Target, an EF-hand domain-containing protein from Sophophora: MRDKAMRAFIESNFKLLDIDSDGVVGVKEYRYNCISRVAIDDIAPIDKAFETLLNDEDRKRGGLSLDRYKELYGQFLGNTADNHPAVNLFGPL

Starting design, a 67-residue minibinder: SPPTLKDYKSAAAQLMPAFRRLAKKHGVSEKILQKGLKGLEAAAEKGKPAALNDVVWAFMKQLLLTQ

The site is a largely hydrophobic surface, which the binder covers with its first and third helices. The first lies against the target's Met6, Phe76 and Leu77 and reaches the loop around Asp82. The third runs from the target's Phe9, Ser12 and Asn13, past Arg37 and Phe90, to Val38, Ile40 and Leu93.

All structures and mutation effects here come from computer prediction, not from measurement. Each trial modifies the working design, meaning the best sequence so far, and is judged against it.

The first trial puts tryptophan in place of Leu63, which sits near the end of the binder's third helix and touches the target's Leu93. Predicted affinity falls. The tryptophan still meets Leu93 but finds no other partner, so its large ring seems to add bulk without a better fit.

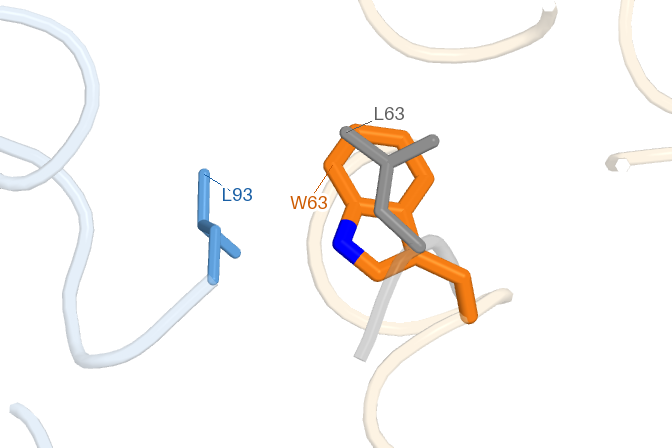
Tryptophan in place of Leu63 beside the target's Leu93, with the old side chain in gray, the new one in orange and the target in blue. Only one of the repeated predictions is pictured each time, with dashes for its possible hydrogen bonds; the discussion ignores those that don't recur across predictions.

Trial 2 combines valine in place of Leu22, a first-helix residue resting on the target's Phe76, with glutamate in place of Leu63, the neighbor of target Leu93. The pair is computed to be unfavorable. Valine only grazes Phe76, and glutamate has no stable partner. The binder also loses Lys25's hydrogen bond to target Asp82 and Leu64's contact with target Ile40. Poorer hydrophobic coverage at either mutated position could be responsible.

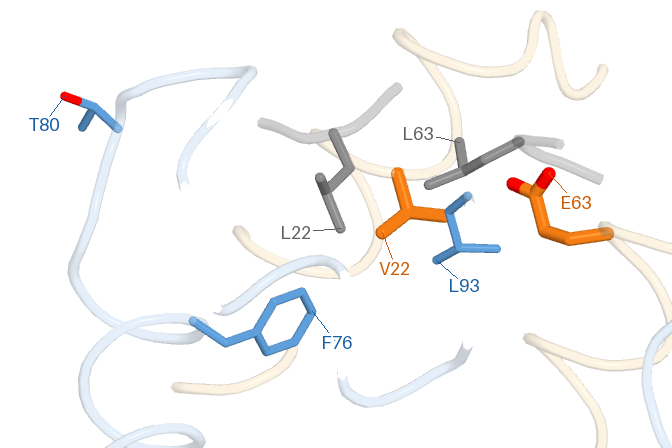
Valine in place of Leu22 and glutamate in place of Leu63, with the target's Phe76, Thr80 and Leu93.

Next come tryptophan in place of Arg21 and glycine in place of Met60. The arginine, on the first helix, hydrogen-bonds to the backbone of target Leu77, while the methionine, on the third, lies against target Phe76 and Phe90. These mutations are expected to reduce affinity. Tryptophan spreads over the target from Thr80 to Asn83, touches Val87 and bonds to the Thr80 backbone, but glycine leaves the phenylalanines without its support. That lost side chain, along with glycine's tendency to loosen helices, may outweigh the new contacts.

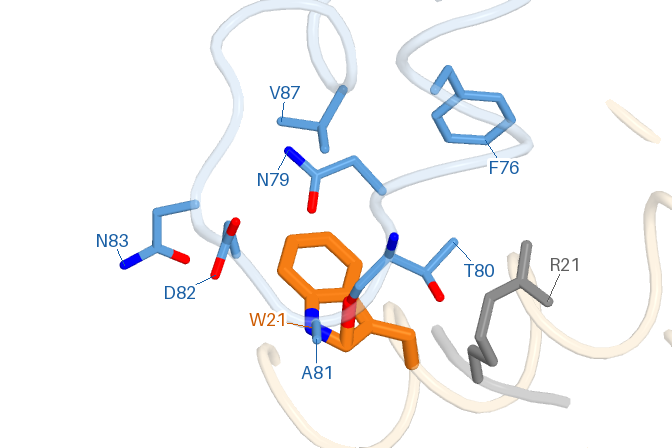
Tryptophan in place of Arg21, near the target's Thr80, Ala81, Asp82, Asn83 and Val87.

Trial 4 tries isoleucine in place of Leu22 and threonine in place of Val56, residues that touch the target's Phe76 and Phe90 respectively. Predicted affinity drops. Both contacts survive, so they don't explain the result. A hydroxyl in greasy surroundings, or the different branching of isoleucine, may carry a cost.

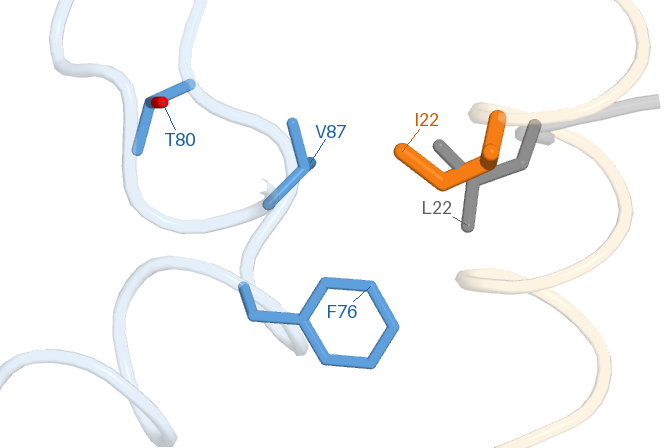
Isoleucine in place of Leu22, with the target's Phe76, Thr80 and Val87.

Trial 5 puts phenylalanine in place of both Asp7 and Ala11 on the first helix. The aspartate just brushes the target's Ala5, and the alanine sits against its Met6. The change is computed to be strongly unfavorable. No reliable bound arrangement emerges, so there are no new contacts to interpret. The rings may be too bulky here, though neither can be blamed individually.

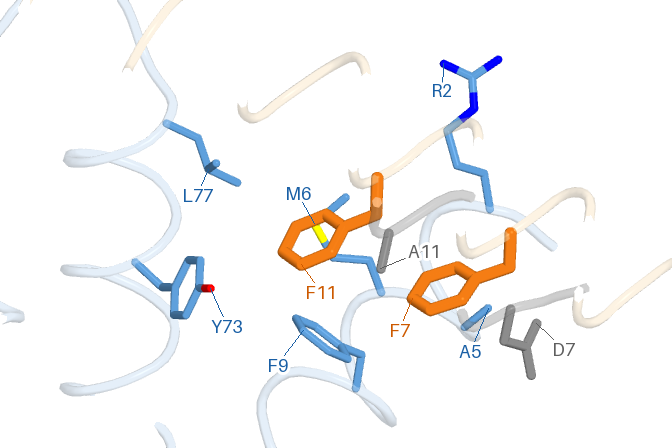
Phenylalanine in place of Asp7 and Ala11, with target residues including Ala5, Met6 and Phe9.

Trial 6 tests isoleucine in place of Met60, which contacts the target's Phe76 and Phe90. Predicted affinity is about the same, and methionine stays. Isoleucine keeps Phe90 and trades Phe76 for the target's Val38 and Leu93, while the binder's Leu63 loses touch with Leu93. This looks like an even exchange of hydrophobic contacts.

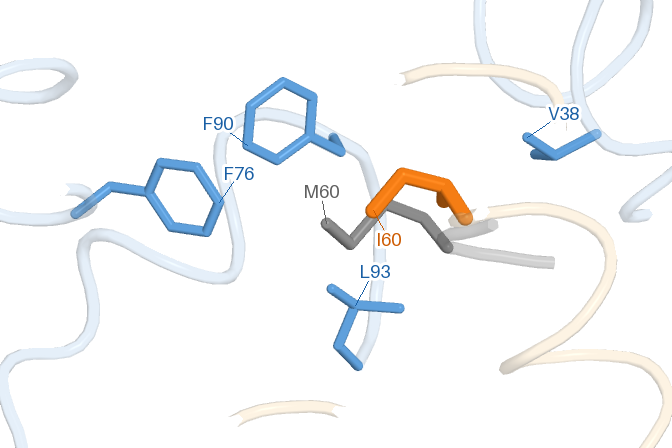
Isoleucine in place of Met60, among the target's Val38, Phe76, Phe90 and Leu93.

Trial 7 puts valine in place of Ala11, whose methyl group touches the target's Met6. Predicted affinity rises sharply, and Val11 enters the working design. Valine reaches the target's Ala5 and Phe9 as well as Met6, and the binder's Val56 gains contact with target Phe76. A modestly larger hydrophobic side chain probably fills space that alanine leaves empty.

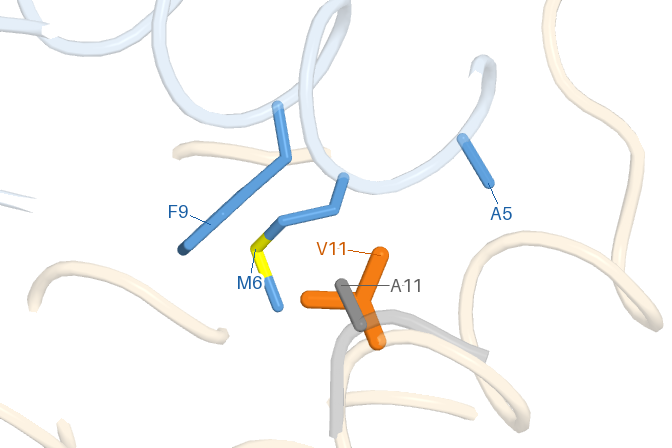
Valine in place of Ala11, with the target's Ala5, Met6 and Phe9.

In this working design, the binder's His26 leans on the target's Leu93 from the first helix. Trial 8, alanine in place of His26, is expected to reduce affinity. Alanine makes no lasting contact, and the binder's Val56 and Met60 both lose target Phe76, although Met60 picks up Leu93. The histidine may help seat the neighboring side chains as well as making its own contact.

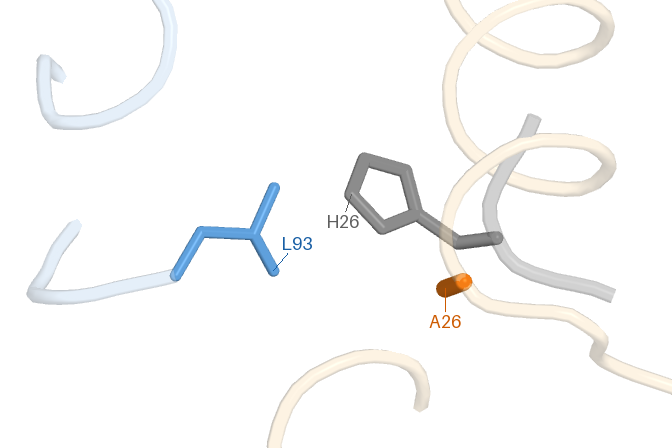
Alanine in place of His26, near the target's Leu93.

Trial 9 introduces tyrosine in place of Leu15, which extends from the first helix to the target's Phe9 and Leu77. Predicted affinity falls steeply. Tyrosine keeps Leu77, meets target Met6 and hydrogen-bonds to target Tyr73, but gives up Phe9. The longer, more polar side chain likely fits this hydrophobic spot poorly, a reminder that a new hydrogen bond need not be a net gain.

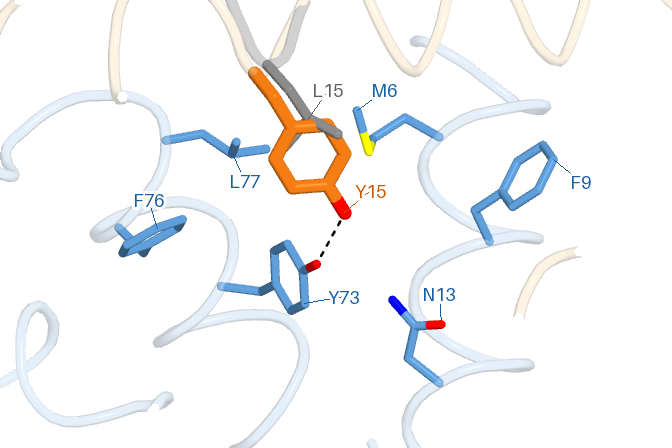
Tyrosine in place of Leu15, with target residues including Met6, Phe9, Tyr73 and Leu77.

Trial 10 pairs valine in place of Asp7, now against the target's Ala5, with glutamate in place of Asn53, a third-helix residue hydrogen-bonded to the target's Asn13. Together they are computed to be highly unfavorable. Valine retains Ala5, while glutamate touches Asn13 without bonding to it. The missing bond is a plausible cause, but losing Asp7 may also matter.

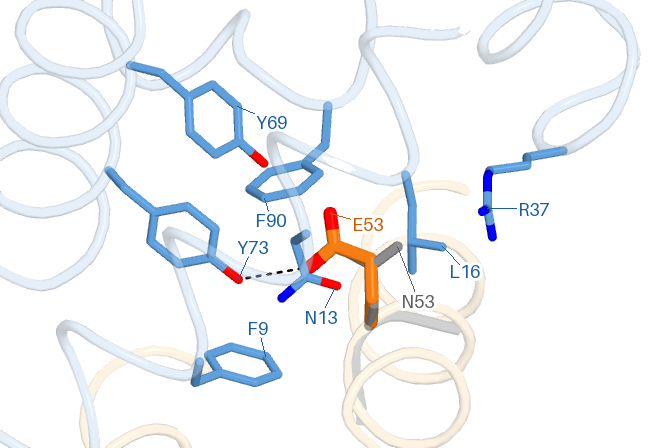
Glutamate in place of Asn53, with target residues including Asn13, Leu16 and Arg37.

Trial 11 has aspartate in place of Lys61 and valine in place of Leu63, which touch the target's Val38 and Leu93 respectively. Predicted affinity hardly moves, and the pair is not adopted. Both contacts persist, and aspartate adds a hydrogen bond to the backbone of target Ala39. Meanwhile the binder's Leu64 loses target Ile40, so gain and loss may cancel.

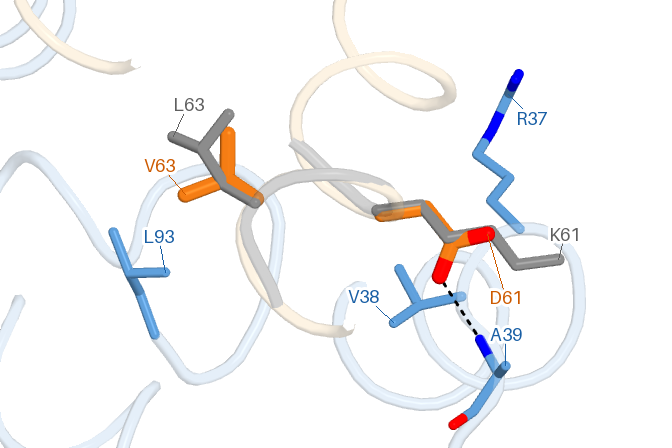
Aspartate in place of Lys61 and valine in place of Leu63, with the target's Arg37, Val38, Ala39 and Leu93.

Trial 12 again uses valine in place of Leu63, next to target Leu93, this time with arginine in place of Leu64, which touches target Ile40. The combination is computed to be favorable, and both mutations are carried forward. Each new residue keeps its predecessor's partner, leaving the gain unexplained by contacts. Arginine may suit the edge of the site, laying its carbon chain on Ile40 with its charge toward water, but its effect is not isolated.

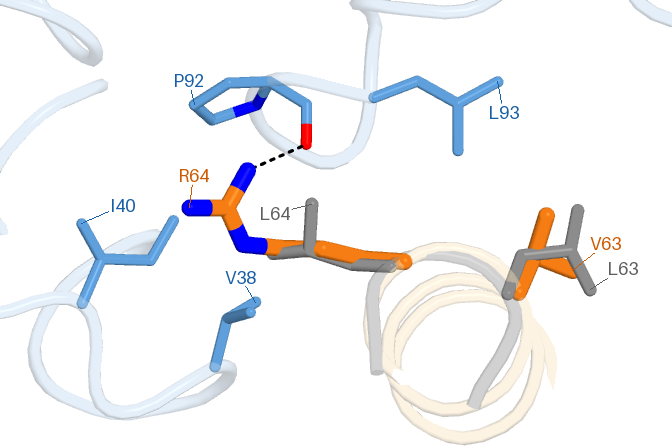
Valine in place of Leu63 and arginine in place of Leu64, with the target's Val38, Ile40, Pro92 and Leu93.

Trial 13 sets isoleucine in place of Trp57 and methionine in place of Lys61. From the third helix, the tryptophan spans the target's Asn33, Arg37, Val38 and Phe90, and the lysine touches Val38. Predicted affinity falls. Methionine keeps Val38, but isoleucine reaches only Arg37, and the bond from binder Asn53 to target Asn13 is among the contacts lost elsewhere. A smaller side chain probably cannot replace the broad indole ring, though methionine may share the blame.

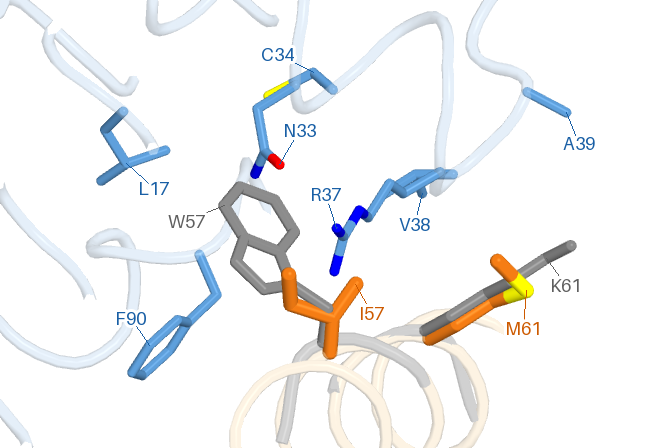
Isoleucine in place of Trp57 and methionine in place of Lys61, with target residues including Asn33, Arg37, Val38 and Phe90.

Trial 14 puts aspartate in place of Asn53, the hydrogen-bond partner of target Asn13. The mutation is computed to be roughly neutral, so asparagine remains. Aspartate preserves the bond and adds a salt bridge to target Arg37, perhaps offset by the cost of partly burying a charge. Compared with the earlier glutamate, it suggests that length matters more than charge here, although that trial included another mutation.

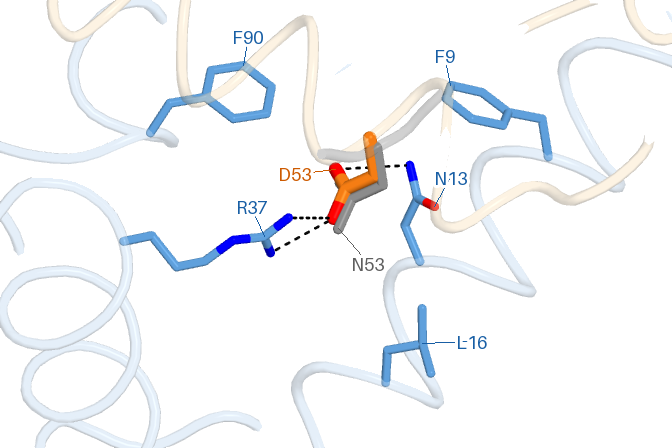
Aspartate in place of Asn53, with target residues including Asn13 and Arg37.

Trial 15 combines serine in place of Lys25, which lies against the target's Asp82, with tryptophan in place of Pro49, which meets target Phe9 and Ser12 early in the third helix. The pair is expected to enhance affinity and joins the working design. Tryptophan keeps proline's partners and extends to target Ala5 and Ala8, while serine only skims target Thr80 and Asp82. Other contacts shift too, with binder His26 moving from target Leu93 to Asp82. The ring's wider coverage is a likely contributor, but the mutations are not tested separately.

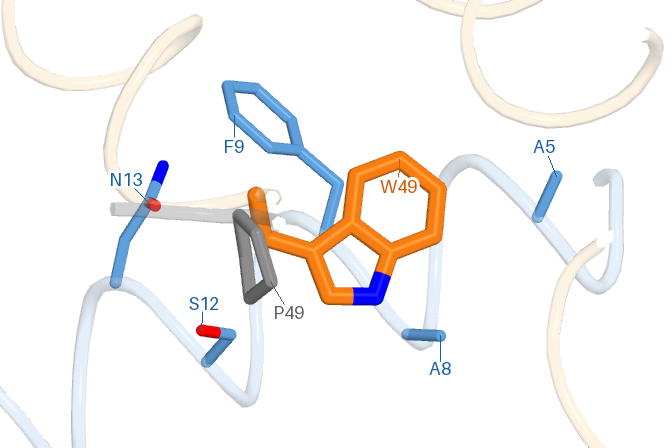
Tryptophan in place of Pro49, with the target's Ala5, Ala8, Phe9, Ser12 and Asn13.

Trial 16 tries methionine in place of Leu52, a third-helix neighbor of the target's Phe9. Predicted affinity is essentially unchanged, and leucine stays. Methionine touches the same ring, suggesting that either medium-sized hydrophobic side chain serves.

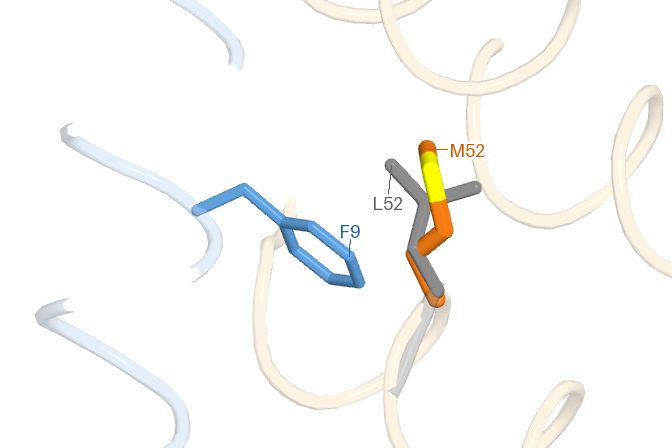
Methionine in place of Leu52, beside the target's Phe9.

Trial 17 puts arginine in place of Ser25, which makes only glancing contact with the target's Thr80 and Asp82. Predicted affinity holds level, so serine is kept. Arginine forms a salt bridge with Asp82, but the binder's Leu22 loses Thr80 and its His26 loses Asp82. The charge pair may be worth no more than the contacts it displaces.

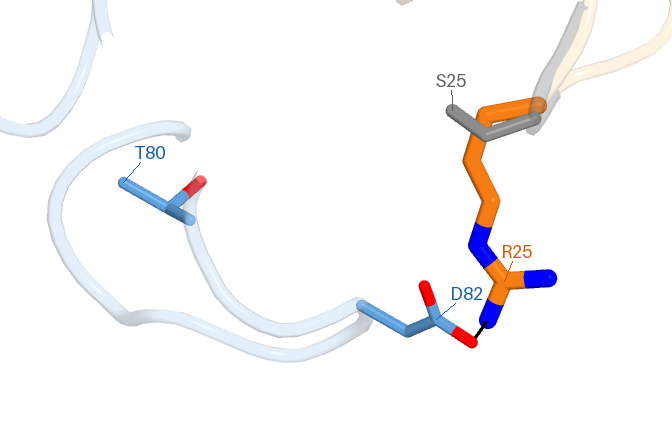
Arginine in place of Ser25, with the target's Thr80 and Asp82.

The best design overall carries Val11, Ser25, Trp49, Val63 and Arg64. Its interface is modelled with confidence, and its predicted affinity is far above that of the start.

Final sequence: SPPTLKDYKSVAAQLMPAFRRLAKSHGVSEKILQKGLKGLEAAAEKGKWAALNDVVWAFMKQVRLTQ

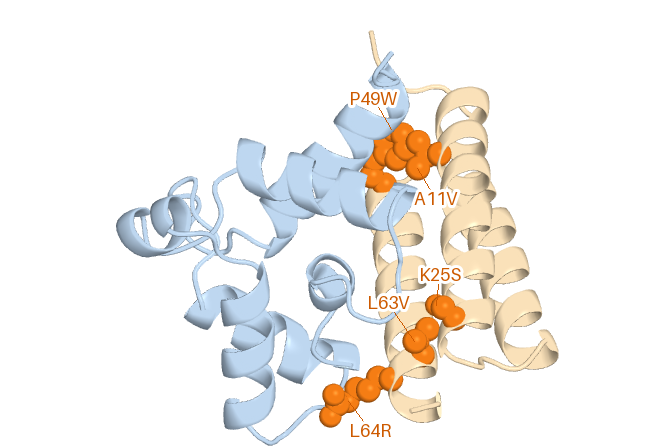
The whole final complex, with the target in pale blue, the binder in pale orange and side chains that differ from the start as orange spheres.

Against this target, the predictions favor closely fitted hydrophobic coverage of Ala5, Met6 and Phe9. The clearest preference is for valine at binder position 11, alongside leucine at 15 and leucine or methionine at 52. Tryptophan at 49 is favored when paired with serine at 25. Across the target's Phe76, Phe90 and Val38, the favored designs keep leucine at binder position 22, valine at 56, tryptophan at 57 and methionine or isoleucine at 60, though much of that evidence comes from paired mutations.

Among the binder's polar and peripheral positions, the predictions favor asparagine or aspartate at 53 to bond with target Asn13, histidine over alanine at 26, and valine at 63 together with arginine at 64. They argue against tyrosine at 15, tryptophan at 63, phenylalanines at 7 and 11 together, and combinations that shrink the central hydrophobic side chains. Extra salt bridges from positions 25 and 53 bring no computed gain, so shape and hydrophobic fit appear to deserve attention first.